# Reading an antibody interface, one variant at a time

The target is an adhesin biosynthesis transcription regulatory protein from Gammaproteobacteria: MRNLIQGGESVARFKLLLQLTKISSEGVQDALQDYLCKGYSDTASAALNGVQLSNFNRALHKLNDVAAIIEQIKDLDWQHLKSVK

The starting binder is an antibody Fv: VH: EVQLVQSGAEVKKPGESLKISCKGSGYIFTNLIFGWVRQMPGKGLEWMGIIAIIDGKTRYSPSFQGQVTISADKSITTAYLQWSSLKASDTAMYYCARIEFTSSGVLFALWGQGTLVTVSS VL: DIVMTQTPLSSPVTLGQPASISCRSSQSLLVIGGIYALSWLQQRPGQPPRLLIYEASKRFSGVPDRFSGSGAGTDFTLKISRVEAEDVGVYYCMQSLITPYTFGGGTKVEIK

In silico complex, binder last:
């Protein structure tokens, strides 16, 4: 299981992960994008987007949970493809 | 040594435009965030906004949103504060400060010398 | 917006005596793990502000140990154990928990 890391995501992948959450705040979404895609620090991302660091951290945990589920699905799909062939 | 050097004092008339500067020296400019702070004569400090130098992303205090423009030129490590039409109530000292980020906080660690702006008929 | 209220407005002090400045925020400044987003700034006459204390109680580099900060939640204190002539100026508390960042109204420390 991998945590999402600072600067480690494409915008396209981030937006797909975000769609699988209930995160609706524009400030929180923008802070997550600055952190994950642009590589700003967590405190800079929160500051530049007007969110409290605690709210940012909760949202990042939600994205990490979604990413972990996606990795499990990918593992099952890969196992399935090998067994069909 | 790291320093913030601001542009010199300005005397202006109402309705004129103005752009003042804050240049960082003695350090690498990547990941730097500058803030602007106003101090009206005989008054306290007011935060105006912050800018990330690398990409120009800004966050304004609601009291200053639409009243000033904060910008940057990363090639010369400089942040700017700009008015399109000055008012007499813009008479103040303007400070820039470098924003530092710890793992758990934000602090205003380094301050420029200030730029006095006087707006009078 | 987080309102920062400082008392007193003026603190005349005899040289070598202590000074104490209070700051109250309209909401908790807790970040995480007992760390508070509260700073103390000193502004000597004719000079820019200078960072003294951050995270409520940590002295910034180069700040003499006669300056100390304390407090939690919404109530914070700056103490100068023995006021020196160079300590004359205005002291501000500042919250950096969330934008807009806000300052207390200032406390003028002067020698009587």
């Amino acid at each position: 299981m991998r945590n999402l890391i600072q600067g480690g995501e494409s915008v396209a992948r981030f937006k797909l992960l975000l769609q699988l959450t209930k995160i609706s705040s524009e400030g929180v979404q923008d802070a997550l994008q600055d952190y994950l895609c642009k590589g700003y620090s967590d405190t800079a991302s929160a500051a530049l987007n007007g969110v409290q660091l605690s709210n940012f951290n909760r949202a990042l945990h939600k994205l990490n949970d979604v990413a972990a589920i996606i990795e499990q699905i990918k593992d099952l799909d890969w196992q399935h493809l090998k067994s069909v062939k | 040594e790291v320093q913030l050097v601001q542009s010199g004092a300005e005397v202006k008339k109402p309705g004129e435009s103005l752009k003042i500067s804050c240049k960082g020296s003695g350090y690498i400019f990547t990941n730097l965030i500058f803030g602007w702070v106003r101090q009206m004569p005989g008054k306290g400090l007011e935060w105006m906004g912050i800018i990330a130098i690398i990409d120009g992303k800004t966050r304004y205090s609601p009291s200053f949103q639409g009243q000033v423009t904060i910008s940057a030129d990363k090639s010369i490590t400089t942040a700017y504060l700009q008015w399109s039409s000055l008012k007499a109530s813009d008479t103040a000292m303007y400070y820039c400060a470098r924003i530092e980020f710890t793992s758990s906080g934000v602090l205003f660690a380094l301050w420029g010398q200030g730029t006095l702006v006087t707006v009078s008929s | 917006d987080i309102v920062m209220t400082q008392t007193p407005l003026s603190s005349p002090v005899t040289l070598g005596q202590p000074a104490s400045i209070s700051c109250r925020s309209s909401q908790s400044l807790l970040v995480i793990g007992g760390i508070y987003a509260l700073s103390w700034l000193q502004q000597r006459p004719g000079q820019p502000p200078r960072l003294l204390i951050y995270e409520a109680s940590k002295r910034f580099s180069g700040v003499p140990d006669r300056f100390s900060g304390s407090g939690a939640g919404t109530d914070f204190t700056l103490k100068i154990s023995r006021v020196e002539a160079e300590d004359v100026g205005v002291y501000y508390c500042m919250q950096s928990l969330i934008t807009p960042y806000t300052f207390g109204g200032g406390t003028k420390v002067e020698i009587k």

The site runs from target D30 to L53, spanning helices and loops. It offers charged D34 and K38, aromatic Y40 and a nonpolar patch of A44, A47 and L48.

Binder residues are marked HC (heavy chain) or LC (light chain) and numbered sequentially along each chain. Each variant is compared with the parent sequence, the best design so far, which stays the same unless noted. All structures, gains, losses and ties here are computed, not measured.

## HC D55P

HC D55, in CDR-H2, forms a salt bridge with target K38 and a hydrogen bond to target Y40. Does proline make a better or a worse binder?

Prediction: A worse binder. No reliable complex emerges, but proline can supply neither interaction and may distort the loop.

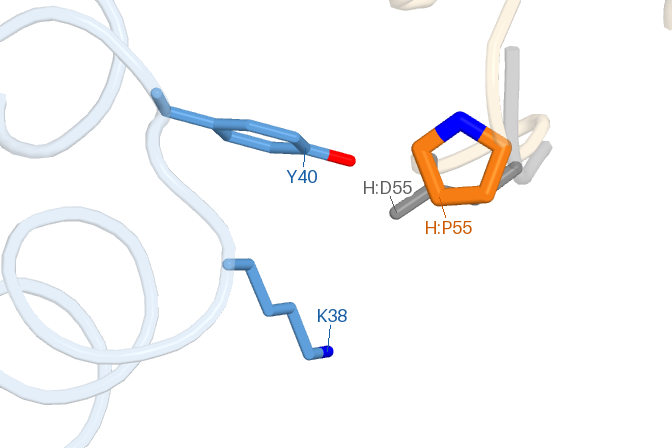
HC D55P, with the old side chain gray, the new one orange, and target K38 and Y40 blue. These views use one predicted model apiece and draw its polar contacts as dashes; the text counts only contacts that most of the models share.

## HC R59T + LC L97H

HC R59 (CDR-H2) lies against target L48, N49 and G50, while LC L97 (CDR-L3) meets target Q52. Before ordering this pair, should we expect it to hurt binding?

Prediction: Yes, modelled binding suffers. The binder's placement is uncertain, and neither change can be blamed alone.

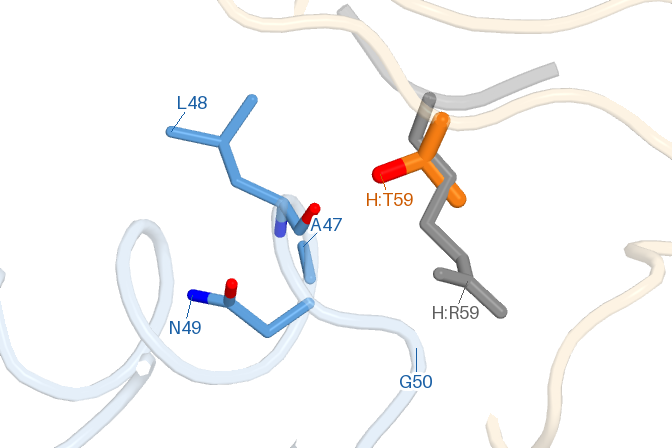
HC R59T beside target A47, L48, N49 and G50.

## HC N31D + HC S104K

HC N31 (CDR-H1) has no stable contact, and HC S104 (CDR-H3) grazes target T43. How does this variant compare with the parent sequence?

Prediction: It should bind better, and both changes carry forward. HC D31 hydrogen-bonds to target S41, including its backbone, while HC K104 only brushes target T43 and L53. The new bonds may explain the gain, though neither change is isolated.

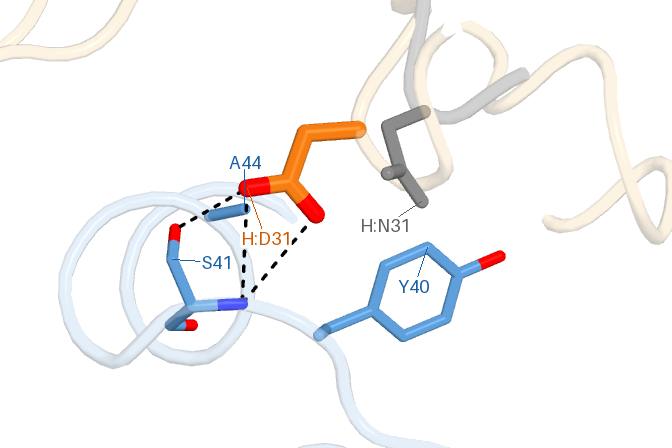
HC N31D beside target Y40, S41 and A44.

## HC I50E + HC K104R

HC I50 (CDR-H2) rests on target A47 and L48, and HC K104 skims target T43 and L53. Is the binder better or worse with these changes?

Prediction: Far worse, with no dependable bound structure. Burying a charge against the nonpolar patch is the likely cost, although the arginine may contribute.

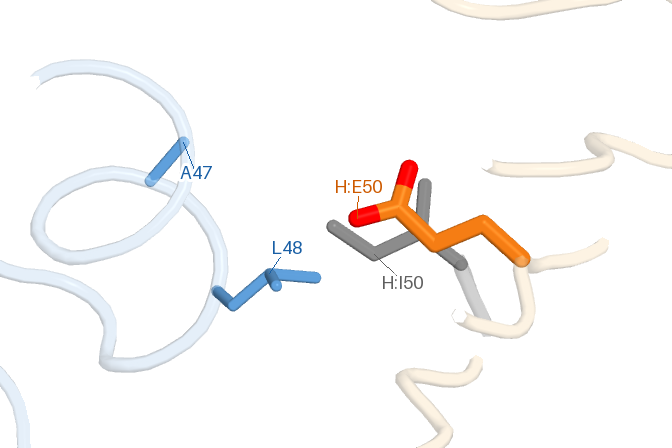
HC I50E beside target A47 and L48.

## HC F101L + HC V106F

In CDR-H3, HC F101 presses against target T43 and A44, and HC V106 just reaches target A47. Does moving the aromatic ring hurt?

Prediction: Yes, binding is expected to weaken. HC F106 covers target T43, A44 and A47, but HC L101 makes only glancing contacts, and HC D31 loses a hydrogen bond to target S41. The new ring apparently cannot replace the old.

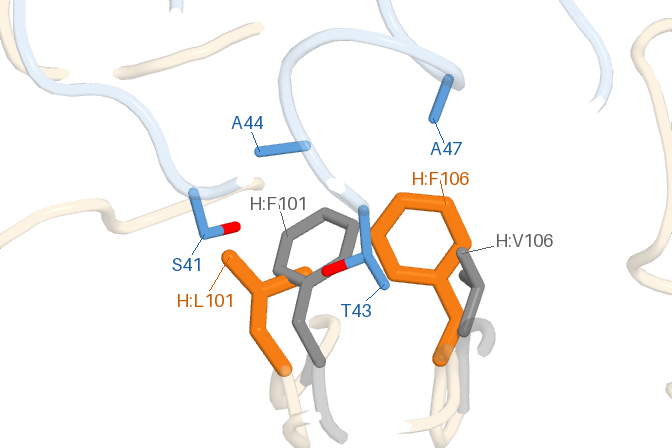
HC F101L + HC V106F beside target S41, T43, A44 and A47.

## LC A37G

LC A37 (CDR-L1) makes no lasting target contact. With glycine here, how does binding compare?

Prediction: It improves in the model, and this becomes the parent sequence. Glycine makes no lasting contact either, but HC F101 now reaches target A47, LC I32 meets target L53, and LC T99 hydrogen-bonds to the target A47 backbone. Removing a methyl group may let neighboring loops settle closer.

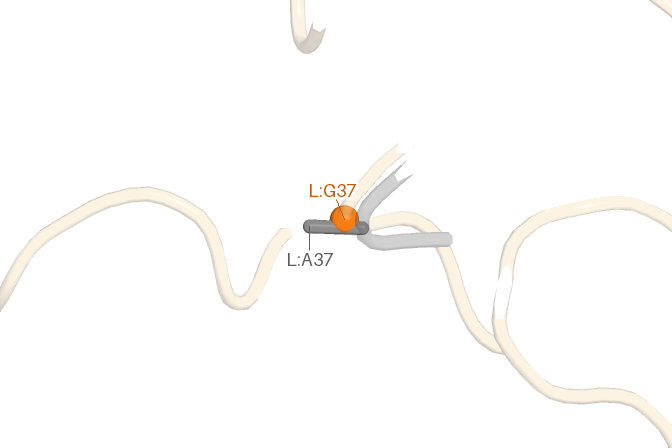
LC A37G, with no target residue near enough to draw.

## HC R59T

HC R59 spans target L48, N49 and G50. Does threonine alone make a better or a worse binder?

Prediction: A worse binder. Threonine hydrogen-bonds to the target L48 backbone but seems too short to cover the same stretch. HC I50 and LC T99 also lose their hold on target A47.

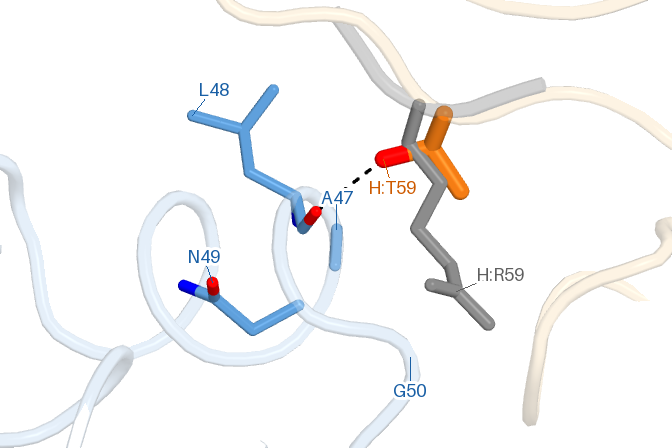
HC R59T beside target A47, L48, N49 and G50.

## HC K57N + HC R59T

HC K57 (CDR-H2) forms a salt bridge with target D34, leans on target L48 and hydrogen-bonds to target N49. HC R59 covers target L48 through G50. Would replacing both harm binding?

Prediction: Yes, severely, and no credible complex forms. The computed drop exceeds that of HC R59T alone, suggesting that the lysine's reach and charge matter.

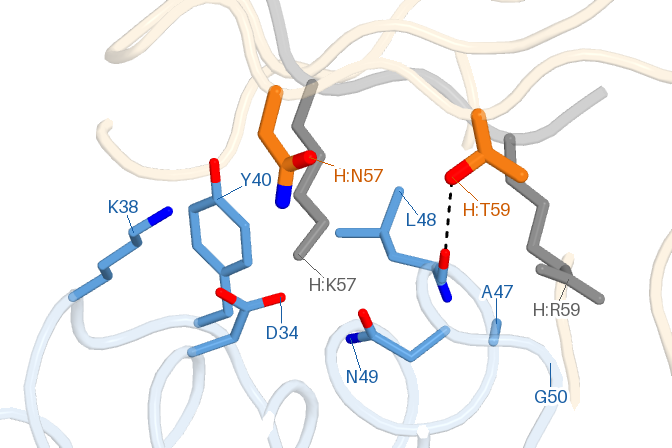
HC K57N + HC R59T with target residues including D34, L48, N49 and G50.

## HC T30A

HC T30 (CDR-H1) lightly touches target Y40. How does alanine compare?

Prediction: It should bind comparably, so the parent sequence stays. The faint contact disappears and probably contributes little.

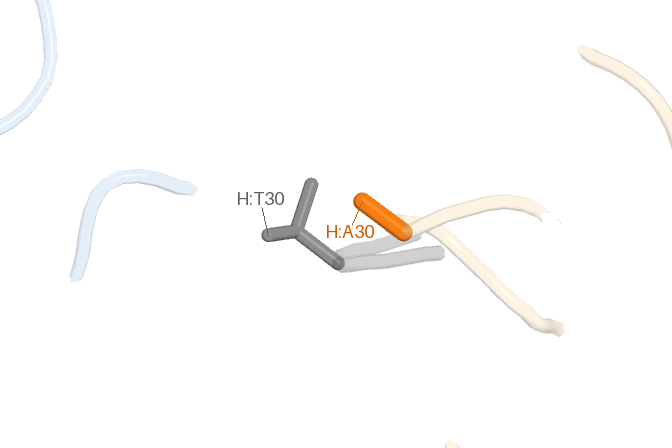
HC T30A, with no target residue near enough to draw.

## HC D55N + LC L97D

HC D55 engages target K38 and Y40, and LC L97 sits against target Q52. Do these changes give a better or a worse binder?

Prediction: A far worse binder, which cannot be placed with confidence. One change removes a salt bridge's charge and the other puts charge at a packing position, so either could be responsible.

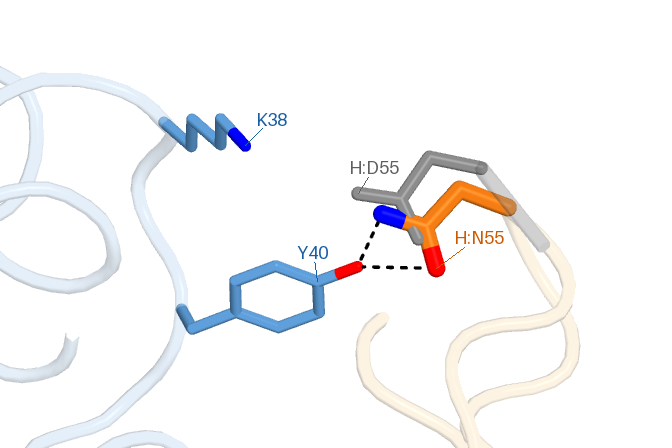
HC D55N beside target K38 and Y40.

## HC G105Y + LC Y101P

HC G105 (CDR-H3) grazes target T43, and LC Y101 (CDR-L3) grazes target A47. Before this pair goes on the order sheet, does it cost any binding?

Prediction: Yes, modelled binding falls. The new tyrosine still only brushes target T43, and the proline has no stable contact. HC I50 slips off target A47 and HC R59 off target L48, perhaps because the loops change shape.

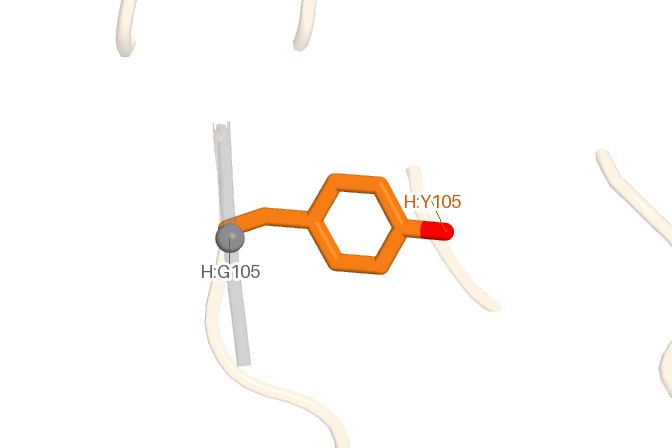
HC G105Y, with no target residue near enough to draw.

## LC I98T

LC I98 (CDR-L3) nestles against target G50, V51 and Q52. How does threonine compare with the parent sequence?

Prediction: It should bind worse. The smaller, more polar side chain only skims target G50 and Q52, and LC T99 loses its contacts with target A47. Nonpolar bulk appears to keep this loop seated.

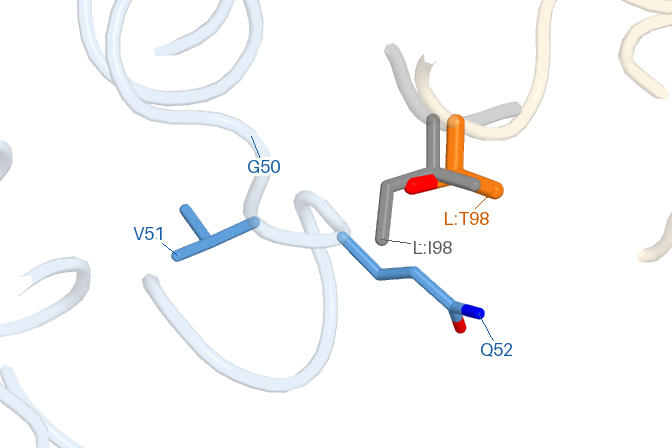
LC I98T beside target G50, V51 and Q52.

## HC F101A

HC F101 covers target T43, A44 and A47. Is the binder better or worse with alanine?

Prediction: Worse. Alanine retains only target T43, and HC I33 shifts from target L48 to A44. A broad ring probably suits these small helix residues because they let it lie close.

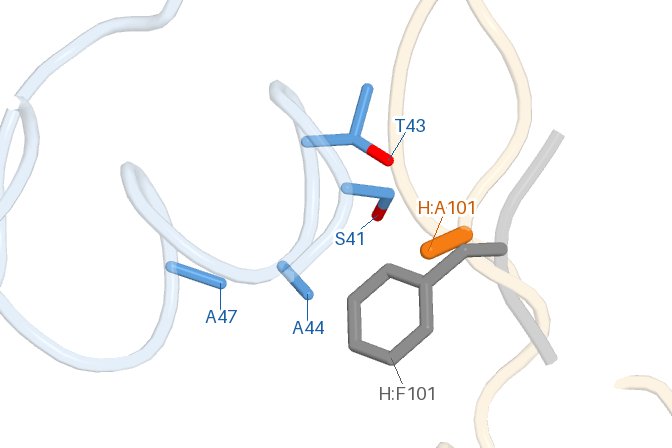
HC F101A beside target S41, T43, A44 and A47.

## HC G105N + LC V31Y

HC G105 brushes target T43, while LC V31 (CDR-L1) rests on target L53. Do these larger side chains hurt?

Prediction: Yes, binding is expected to suffer. LC Y31 adds contact with target S54 and a hydrogen bond to target N57, but HC K57 loses its packing against target D34, and LC T99 leaves target A47. Gains at the rim may come at the center's expense.

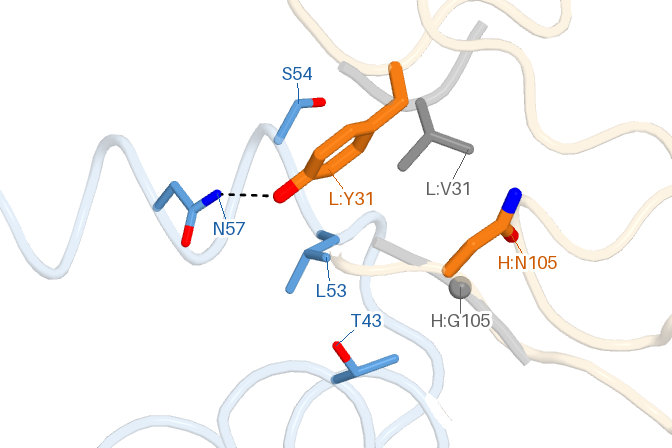
HC G105N + LC V31Y beside target T43, L53, S54 and N57.

## HC D55Q

HC D55 pairs with target K38 and hydrogen-bonds to target Y40. Following this change, how does binding compare?

Prediction: It is weaker in the model. Glutamine still lies against target Y40 but makes neither polar interaction, suggesting that the position needs a short, negatively charged side chain.

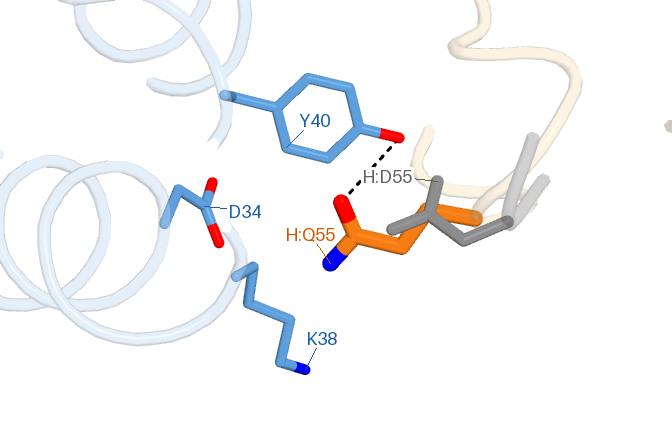
HC D55Q beside target D34, K38 and Y40.

## HC R59Y + HC I99L

HC R59 lies along target L48, N49 and G50, while HC I99 (CDR-H3) has no stable contact. Does this pair make a better or a worse binder?

Prediction: A better binder, and both changes carry forward. HC Y59 covers the same three residues, HC L99 remains without stable contact, and LC V31 and LC I32 lose target L53. These contacts do not explain the gain. A rigid ring might pack more favorably than flexible arginine, but neither change is tested alone.

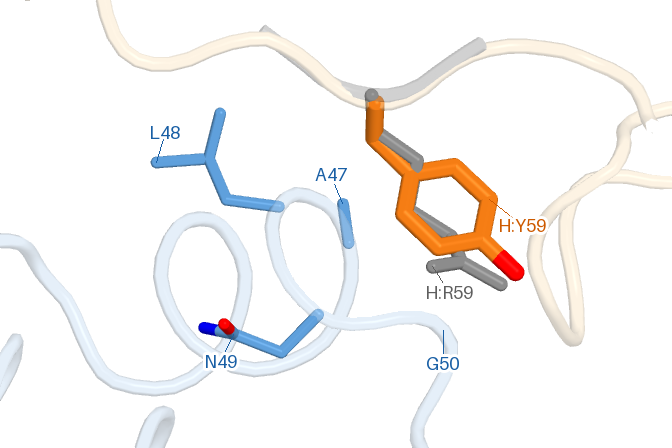
HC R59Y beside target A47, L48, N49 and G50.

## HC A52Y

HC A52 (CDR-H2) fits against target Y40 and L48. Would ordering tyrosine here compromise binding?

Prediction: Yes, computed binding drops sharply. Tyrosine touches the same residues, but the salt bridge from HC D55 to target K38 breaks, as does the hydrogen bond from LC T99 to the target G50 backbone. The ring probably wedges a snug interface apart.

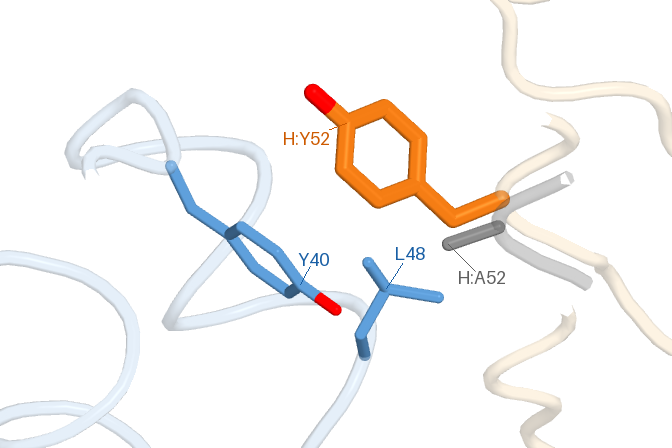
HC A52Y beside target Y40 and L48.

## HC Y59D

HC Y59 covers target L48, N49 and G50. How does aspartate compare with the parent sequence?

Prediction: It should bind far worse. Aspartate reaches only target L48, and LC T99 loses its bond to target G50. Like threonine it seems too short, and its charge is probably unwelcome beside leucine.

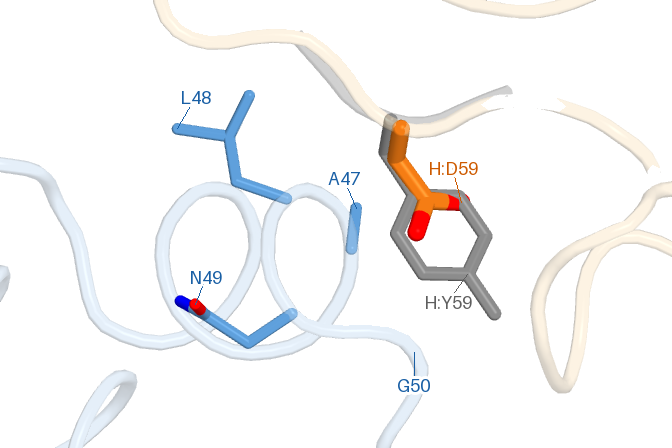
HC Y59D beside target A47, L48, N49 and G50.

## The resulting design

The best design, predicted to bind far better than the start, carries HC N31D + HC R59Y + HC I99L + HC S104K + LC A37G: VH: EVQLVQSGAEVKKPGESLKISCKGSGYIFTDLIFGWVRQMPGKGLEWMGIIAIIDGKTYYSPSFQGQVTISADKSITTAYLQWSSLKASDTAMYYCARLEFTSKGVLFALWGQGTLVTVSS VL: DIVMTQTPLSSPVTLGQPASISCRSSQSLLVIGGIYGLSWLQQRPGQPPRLLIYEASKRFSGVPDRFSGSGAGTDFTLKISRVEAEDVGVYYCMQSLITPYTFGGGTKVEIK

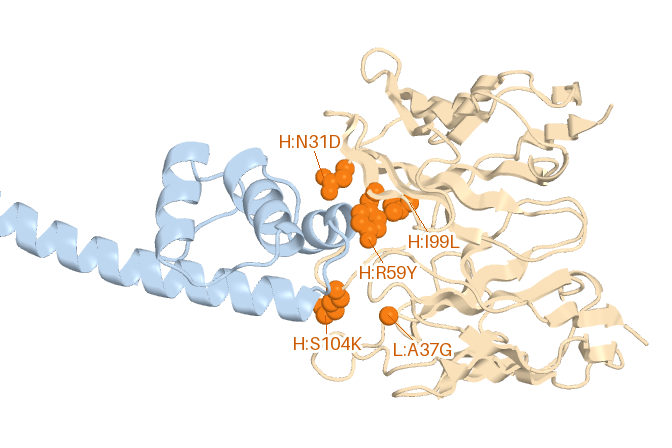
The final complex, with the target pale blue, the binder pale orange and the changed side chains as orange spheres.

## What this target wants

The predictions favor a nonpolar center flanked by matched charges. In CDR-H2, that means hydrophobic HC I50 against target A47 and L48, small HC A52 beside target Y40, acidic HC D55 for target K38, and basic HC K57 for target D34. HC position 59 does best with a large side chain, such as tyrosine or arginine, spanning target L48 through G50.

They also favor aromatic HC F101 over target T43, A44 and A47, nonpolar LC I98 on target G50 through Q52, and hydrogen bonds from LC T99 to the target backbone. Glycine at LC position 37 appears to help indirectly.

The modelled results argue against negative charge on the nonpolar patch, bulk at HC position 52, neutralizing either salt bridge, shrinking the main packing residues, and trading central contacts for peripheral ones.